# Mutational analysis of an antibody Fv against a Bacillales helix-turn-helix protein

The binder, an antibody Fv, covers a mixed surface on a DNA-binding helix-turn-helix protein from Bacillales. A helix bearing aromatic and basic side chains lies alongside short strands, a loop and a helical segment that presents a glutamate. All structures here are modelled, and every binding outcome is a prediction drawn from them rather than a measurement.

Target sequence: MPPEVLMALVPGRCLLGYWLKRAKMSQTELARRIGFSPQVINDYVHNRRTMNLAVAATISAILNCTIEELYKWNTVPFSELKSRQNDE

Starting design: VH: EVKLVESGGGLVQPGGSLRLACATSGFTFSDYGMSWVRQPPGKALEWLGFIRGKANGETTEYSASVKGRFTISRDNSQSSLYLQMNTLRAEDSATYYCARGLSSGTLNFAYWGQGTLVTVSA VL: DIVMTQSPSSLAVSAGEKVTMNCKSSQSLLDDSGEPLFVAWYQQKPGQSPKLLIYWASDRLSGVPDRFTGSGSGTDFALTISSVQAEDLAVYYCKQELGSPTFGGGTKLEIK

Numbering is sequential along each chain. Binder residues are labelled heavy or light, and all others belong to the target. Each step is compared with the baseline, the best design so far, and its mutations are kept only if they improve on it.

## 1. Light position 33

Mutating light serine 33 to glycine loosens the predicted hold on the target. In CDR-L1, the serine only grazes Gly17, Val45 and His46. The glycine makes a backbone hydrogen bond to Arg13, but heavy Thr106 loses its backbone bond to Glu69. That loss, or the added flexibility of glycine, may outweigh the gain.

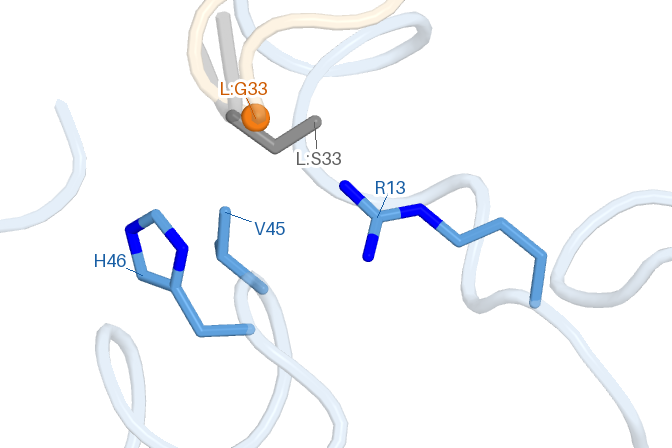
Light serine 33 to glycine near Arg13, Val45 and His46, with the old side chain gray, the new one orange and target residues blue. The close-ups each come from a single predicted structure, whose polar contacts are dashed; the description keeps to bonds found in a majority of the models.

## 2. Light positions 30 and 59

With light leucine 30 to glutamine and light aspartate 59 to glutamate, the design is a weaker predicted binder than the baseline. Position 30 in CDR-L1 brushes Lys21 either way, and position 59 in CDR-L2 keeps its salt bridge to Lys72. Light Ser33 even gains a hydrogen bond to Arg13, so the contacts do not explain the decline.

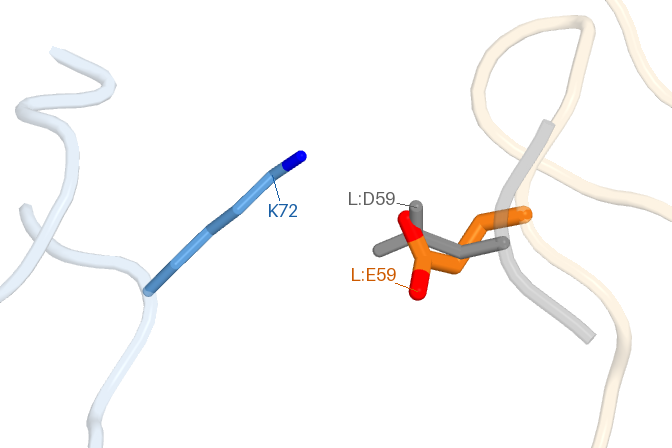
Light aspartate 59 to glutamate, with the target's Lys72.

## 3. Light positions 37 and 59

Predicted affinity is compromised by light leucine 37 to tyrosine together with light aspartate 59 to glutamine. The leucine, in CDR-L1, rests against Tyr18, whereas the tyrosine lies against Arg13 and Leu15 and hydrogen bonds to the arginine. Neutral light Gln59 forfeits the salt bridge and scarcely reaches Lys72. Either loss could be responsible.

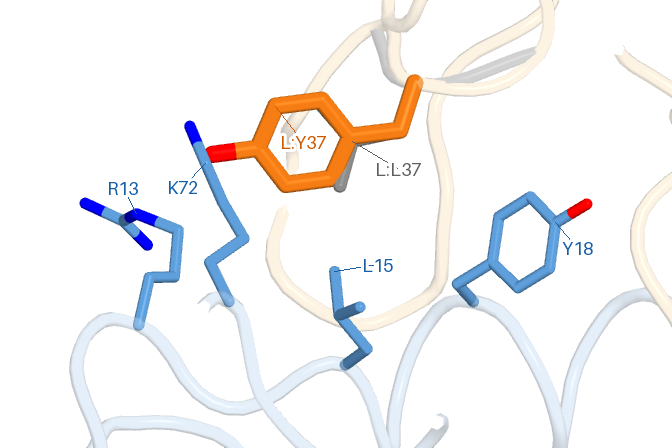
Light leucine 37 to tyrosine, with Arg13, Leu15, Tyr18 and Lys72.

## 4. Heavy position 106 and light position 39

Heavy threonine 106 to leucine, with light valine 39 to leucine, tightens the modelled hold. In CDR-H3, heavy Leu106 retains the threonine's contact with Trp19 and backbone bond to Glu69, and also reaches Tyr18. Light position 39 in CDR-L1 has no persistent target contact in either form. Elsewhere, heavy Asn56 gains a hydrogen bond to Asn64 and light Leu37 meets Arg13, while light Glu97 loses its salt bridge to Arg22.

A larger nonpolar side chain plausibly suits the aromatic pair, although the two mutations are not tested separately. Both enter the baseline.

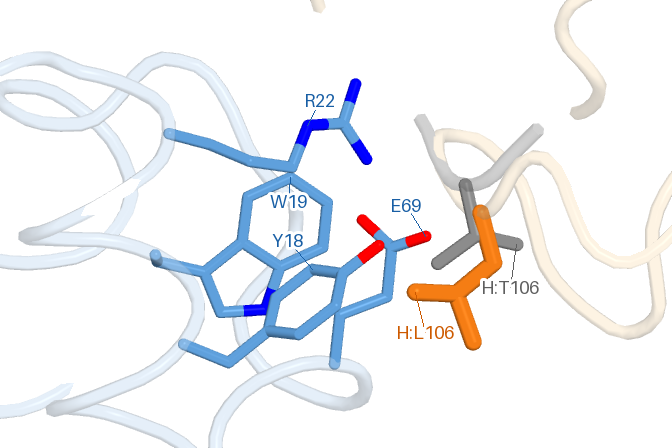
Heavy threonine 106 to leucine, with Tyr18, Trp19, Arg22 and Glu69.

## 5. Light position 38

Light phenylalanine 38 to tyrosine gives a far weaker predicted binder. The CDR-L1 phenylalanine sits against Tyr18, Lys21 and Arg22, and the tyrosine gives up the arginine. Backbone hydrogen bonds also disappear between heavy Gly105 and Arg22, heavy Leu106 and Glu69, and light Asp32 and Gly17. Light Glu35 gains contact with Arg13, and light Glu97 a backbone bond to Arg22. The spread of these changes suggests that the added hydroxyl fits poorly and displaces both chains.

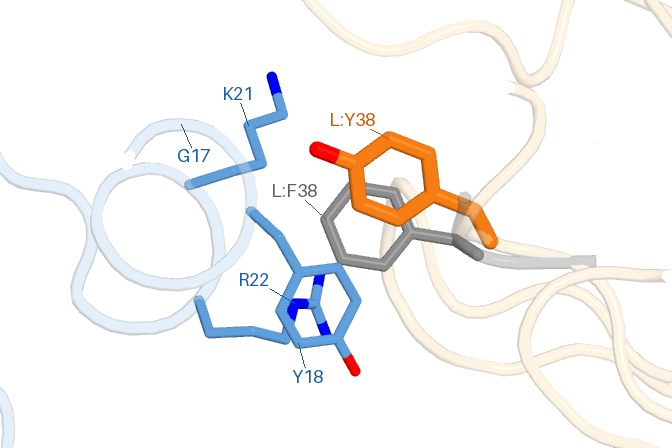
Light phenylalanine 38 to tyrosine, with Gly17, Tyr18, Lys21 and Arg22.

## 6. Heavy position 103

Computed affinity falls with heavy serine 103 to asparagine. The CDR-H3 serine both touches Glu69 and hydrogen bonds to it, while the asparagine keeps only the contact. Its larger amide may be awkward to accommodate so close to the glutamate.

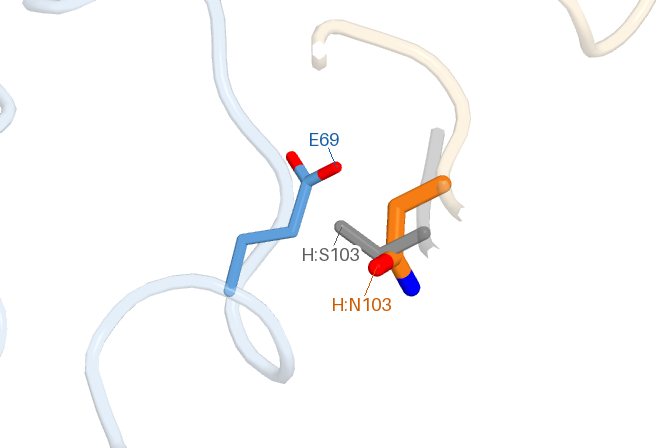
Heavy serine 103 to asparagine, beside Glu69.

## 7. Heavy position 103

Heavy serine 103 to aspartate leaves the predicted hold much looser. The aspartate also touches Glu69 without a hydrogen bond, and the backbone bonds from heavy Gly105 to Arg22 and heavy Leu106 to Glu69 are lost. Because aspartate and asparagine are similar in size, repulsion between carboxylates probably accounts for the heavier penalty.

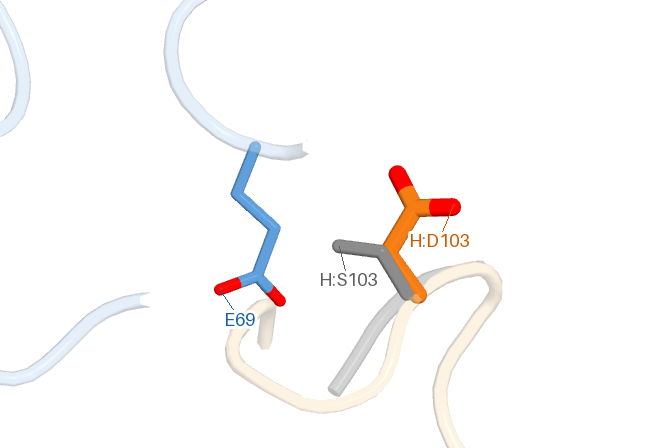
Heavy serine 103 to aspartate, beside Glu69.

## 8. Heavy positions 103 and 105 and light position 30

Combining heavy serine 103 to glycine, heavy glycine 105 to serine and light leucine 30 to phenylalanine yields a stronger predicted binder. Heavy Gly103 now only skims Glu69. Heavy Ser105 takes up hydrogen bonding to that carboxylate, preserves the backbone bonds to Arg22 and Glu69, and nestles against Trp19 and Cys65. Light position 30 goes from a backbone bond with Lys21 to a faint contact. The bond from heavy Asn56 to Asn64 and the contact of light Leu37 with Arg13 also lapse.

The added packing at heavy position 105 is an attractive explanation, but no variant isolates it. All three mutations are carried forward.

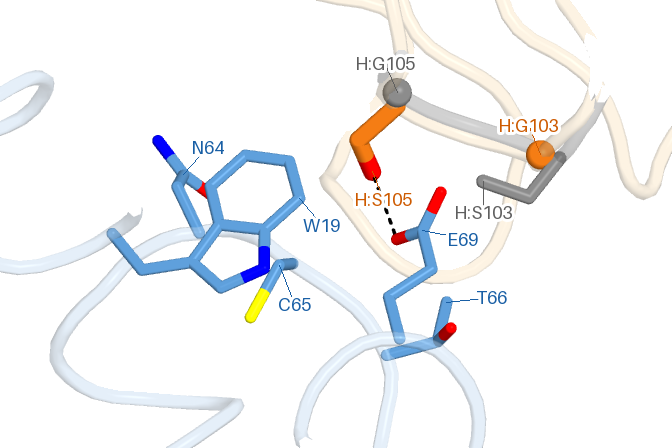
Heavy glycine 105 to serine and heavy serine 103 to glycine, with Trp19, Asn64, Cys65, Thr66 and Glu69.

## 9. Heavy positions 56 and 105 and light position 38

Predicted affinity is severely compromised by heavy asparagine 56 to tyrosine, heavy serine 105 to lysine and light phenylalanine 38 to tyrosine. The variant cannot be placed reliably on the target, so its contacts are unknown. In the baseline, heavy Asn56 in CDR-H2 touches Asn64 and bonds to the backbone of Cys65, and heavy Ser105 fits against Trp19. Larger residues could crowd both sites, but light Tyr38 is already damaging alone in step 5.

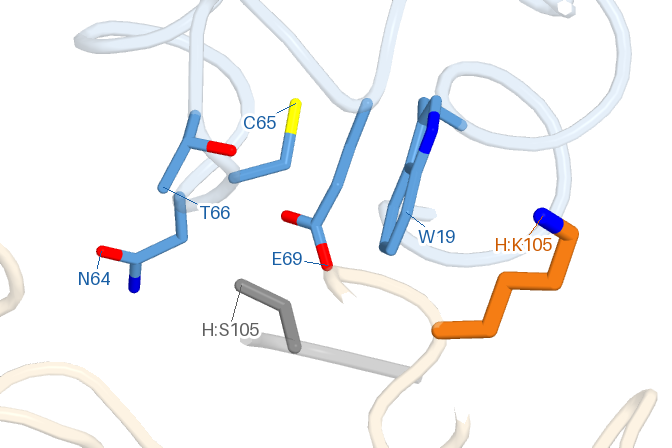
Heavy serine 105 to lysine, laid onto the earlier design's pose, with Trp19, Asn64, Cys65, Thr66 and Glu69.

## 10. Light position 59

Light aspartate 59 to arginine greatly loosens the predicted hold. No dependable binding geometry emerges. The mutation replaces the salt-bridge partner of Lys72 with another positive charge, making repulsion a likely cause. Charge may not be the whole requirement, since the glutamate variant in step 2 also declines, albeit with a second mutation.

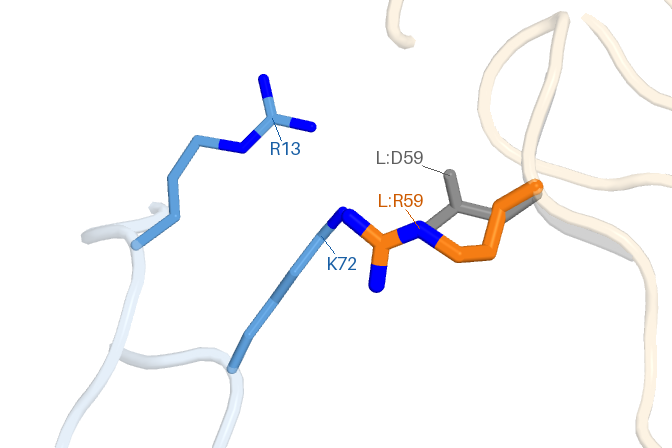
Light aspartate 59 to arginine, laid onto the earlier design's pose, with Arg13 and Lys72.

## 11. Heavy position 101

With heavy glycine 101 to serine, the design is a stronger predicted binder than the baseline. Neither residue makes lasting contact with the target. Heavy Asn56, however, regains its hydrogen bond to Asn64 and settles against Cys65. Less favorably, heavy Ser105 loses its side-chain bond to Glu69, and heavy Arg52 approaches the like-charged Arg22. The benefit is presumably indirect, perhaps through a less flexible CDR-H3. The serine joins the baseline.

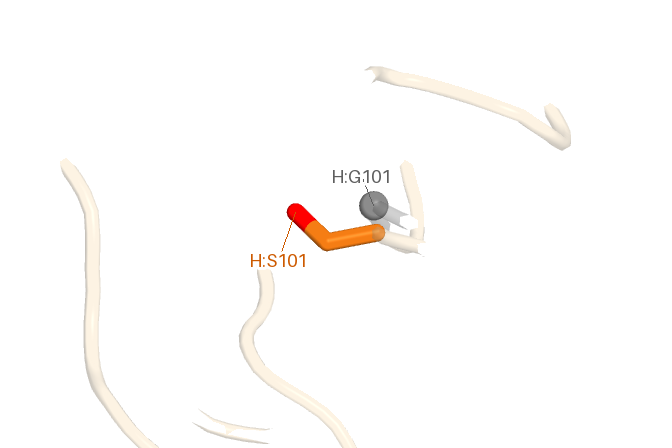
Heavy glycine 101 to serine, with no target residue close enough to be drawn.

## 12. Heavy position 104

Modelled affinity is reduced by heavy serine 104 to tyrosine. This CDR-H3 position keeps its backbone bond to Glu69, the ring adds contacts with Thr66 and Glu68, and heavy Ser105 recovers its side-chain bond to Glu69. However, heavy Asn56 no longer packs against Cys65, heavy Ser105 loses a bond to the backbone of Asn64, and heavy Leu106 loses packing against Glu69. The ring seems to gain its contacts at the expense of its neighbors' fit.

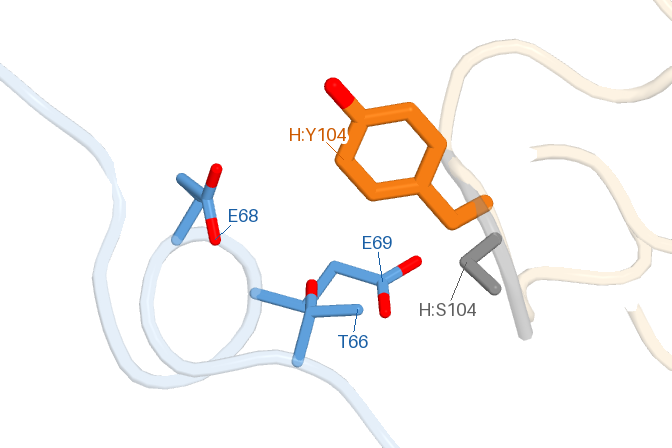
Heavy serine 104 to tyrosine, with Thr66, Glu68 and Glu69.

## 13. Light position 61

Light leucine 61 to tyrosine leaves the predicted hold essentially as it was. Neither side chain at this CDR-L2 position engages the target consistently, which probably explains the indifference. The baseline keeps leucine.

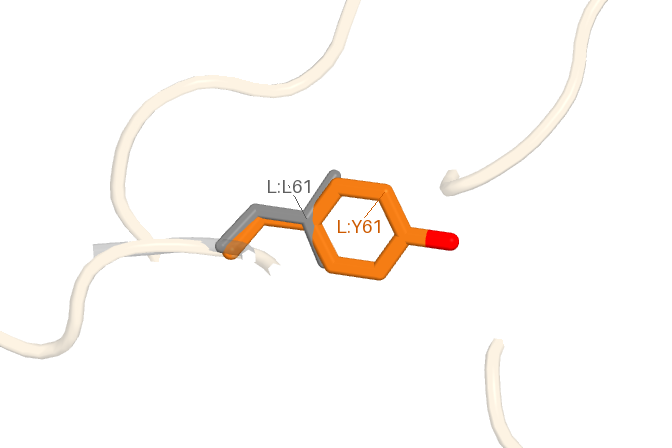
Light leucine 61 to tyrosine, with no target residue near enough to be drawn.

## 14. Heavy positions 56 and 103

Heavy asparagine 56 to leucine, with heavy glycine 103 to histidine, produces a weaker predicted binder. The leucine still lies against Asn64 and Cys65, but cannot reproduce the amide's hydrogen bonds to them. The histidine presses against Glu69. Heavy Ser105 gains a bond to that glutamate while losing its contact with Cys65 and its bond to the Asn64 backbone. Lost polar pairing and added bulk are both plausible causes.

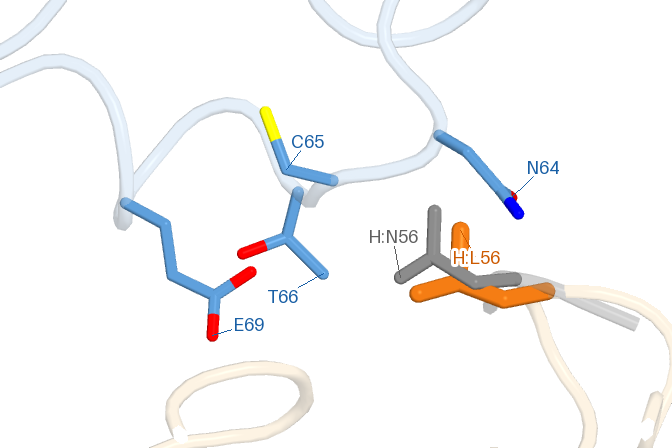
Heavy asparagine 56 to leucine, with Asn64, Cys65, Thr66 and Glu69.

## 15. Heavy position 105

Predicted affinity is about unaltered by heavy serine 105 to threonine. The Trp19 contact and the backbone bonds to Arg22 and Glu69 persist. The hydroxyl bonds to Glu69 instead of the Asn64 backbone, while packing is lost between this residue and Cys65 and between heavy Arg52 and Asn64. The exchanges appear to balance, and serine stays.

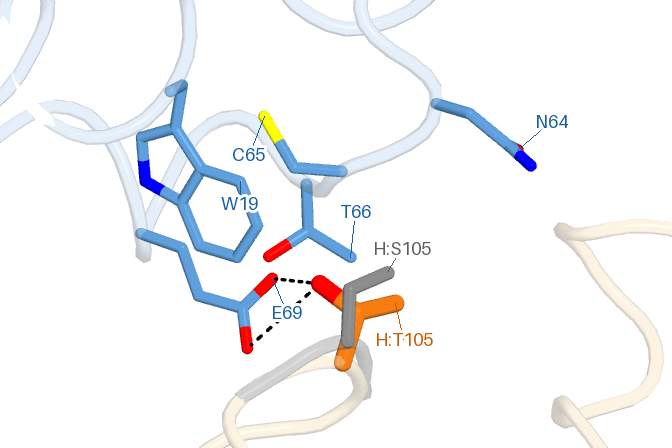
Heavy serine 105 to threonine, with Trp19, Asn64, Cys65, Thr66 and Glu69.

## The final design and the preferences of the target

The best design is that of step 11, with a confidently modelled interface and far stronger predicted binding than the starting Fv. It carries heavy Ser101, Gly103, Ser105 and Leu106, and light Phe30 and Leu39.

Final design: VH: EVKLVESGGGLVQPGGSLRLACATSGFTFSDYGMSWVRQPPGKALEWLGFIRGKANGETTEYSASVKGRFTISRDNSQSSLYLQMNTLRAEDSATYYCARSLGSSLLNFAYWGQGTLVTVSA VL: DIVMTQSPSSLAVSAGEKVTMNCKSSQSLFDDSGEPLFLAWYQQKPGQSPKLLIYWASDRLSGVPDRFTGSGSGTDFALTISSVQAEDLAVYYCKQELGSPTFGGGTKLEIK

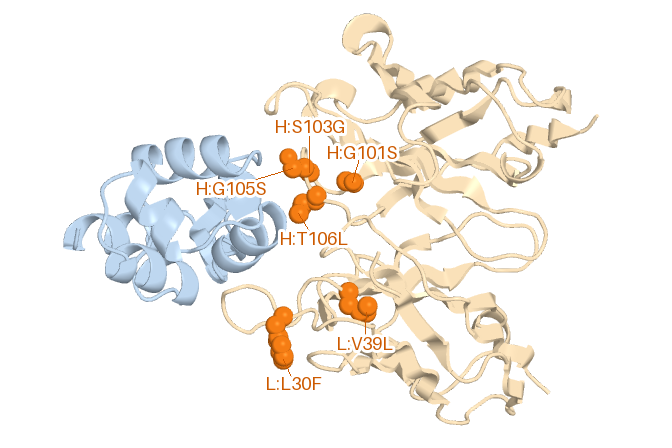
The final complex, with the target pale blue, the binder pale orange and side chains that differ from the start as orange spheres.

The predictions favor a CDR-H3 whose backbone at heavy positions 104 to 106 bonds to Glu69, with heavy position 105 also bonding to Arg22. They favor small residues at heavy positions 103 and 104, serine or threonine at heavy 105, and serine over glycine at heavy 101. The best design sets heavy Leu106 against Tyr18 and Trp19, and the amide of heavy Asn56 against Asn64 and Cys65.

On the light chain, the models favor phenylalanine at position 38 against Tyr18, Lys21 and Arg22, and aspartate at position 59 opposite Lys72. Light Asp31, Asp32, Trp56, Glu97 and Leu98 complete much of the interface but are never varied. The changes to avoid, on these predictions, are a hydroxyl on light Phe38, negative charge beside Glu69, positive charge facing Lys72, and bulk at heavy positions 103 and 104.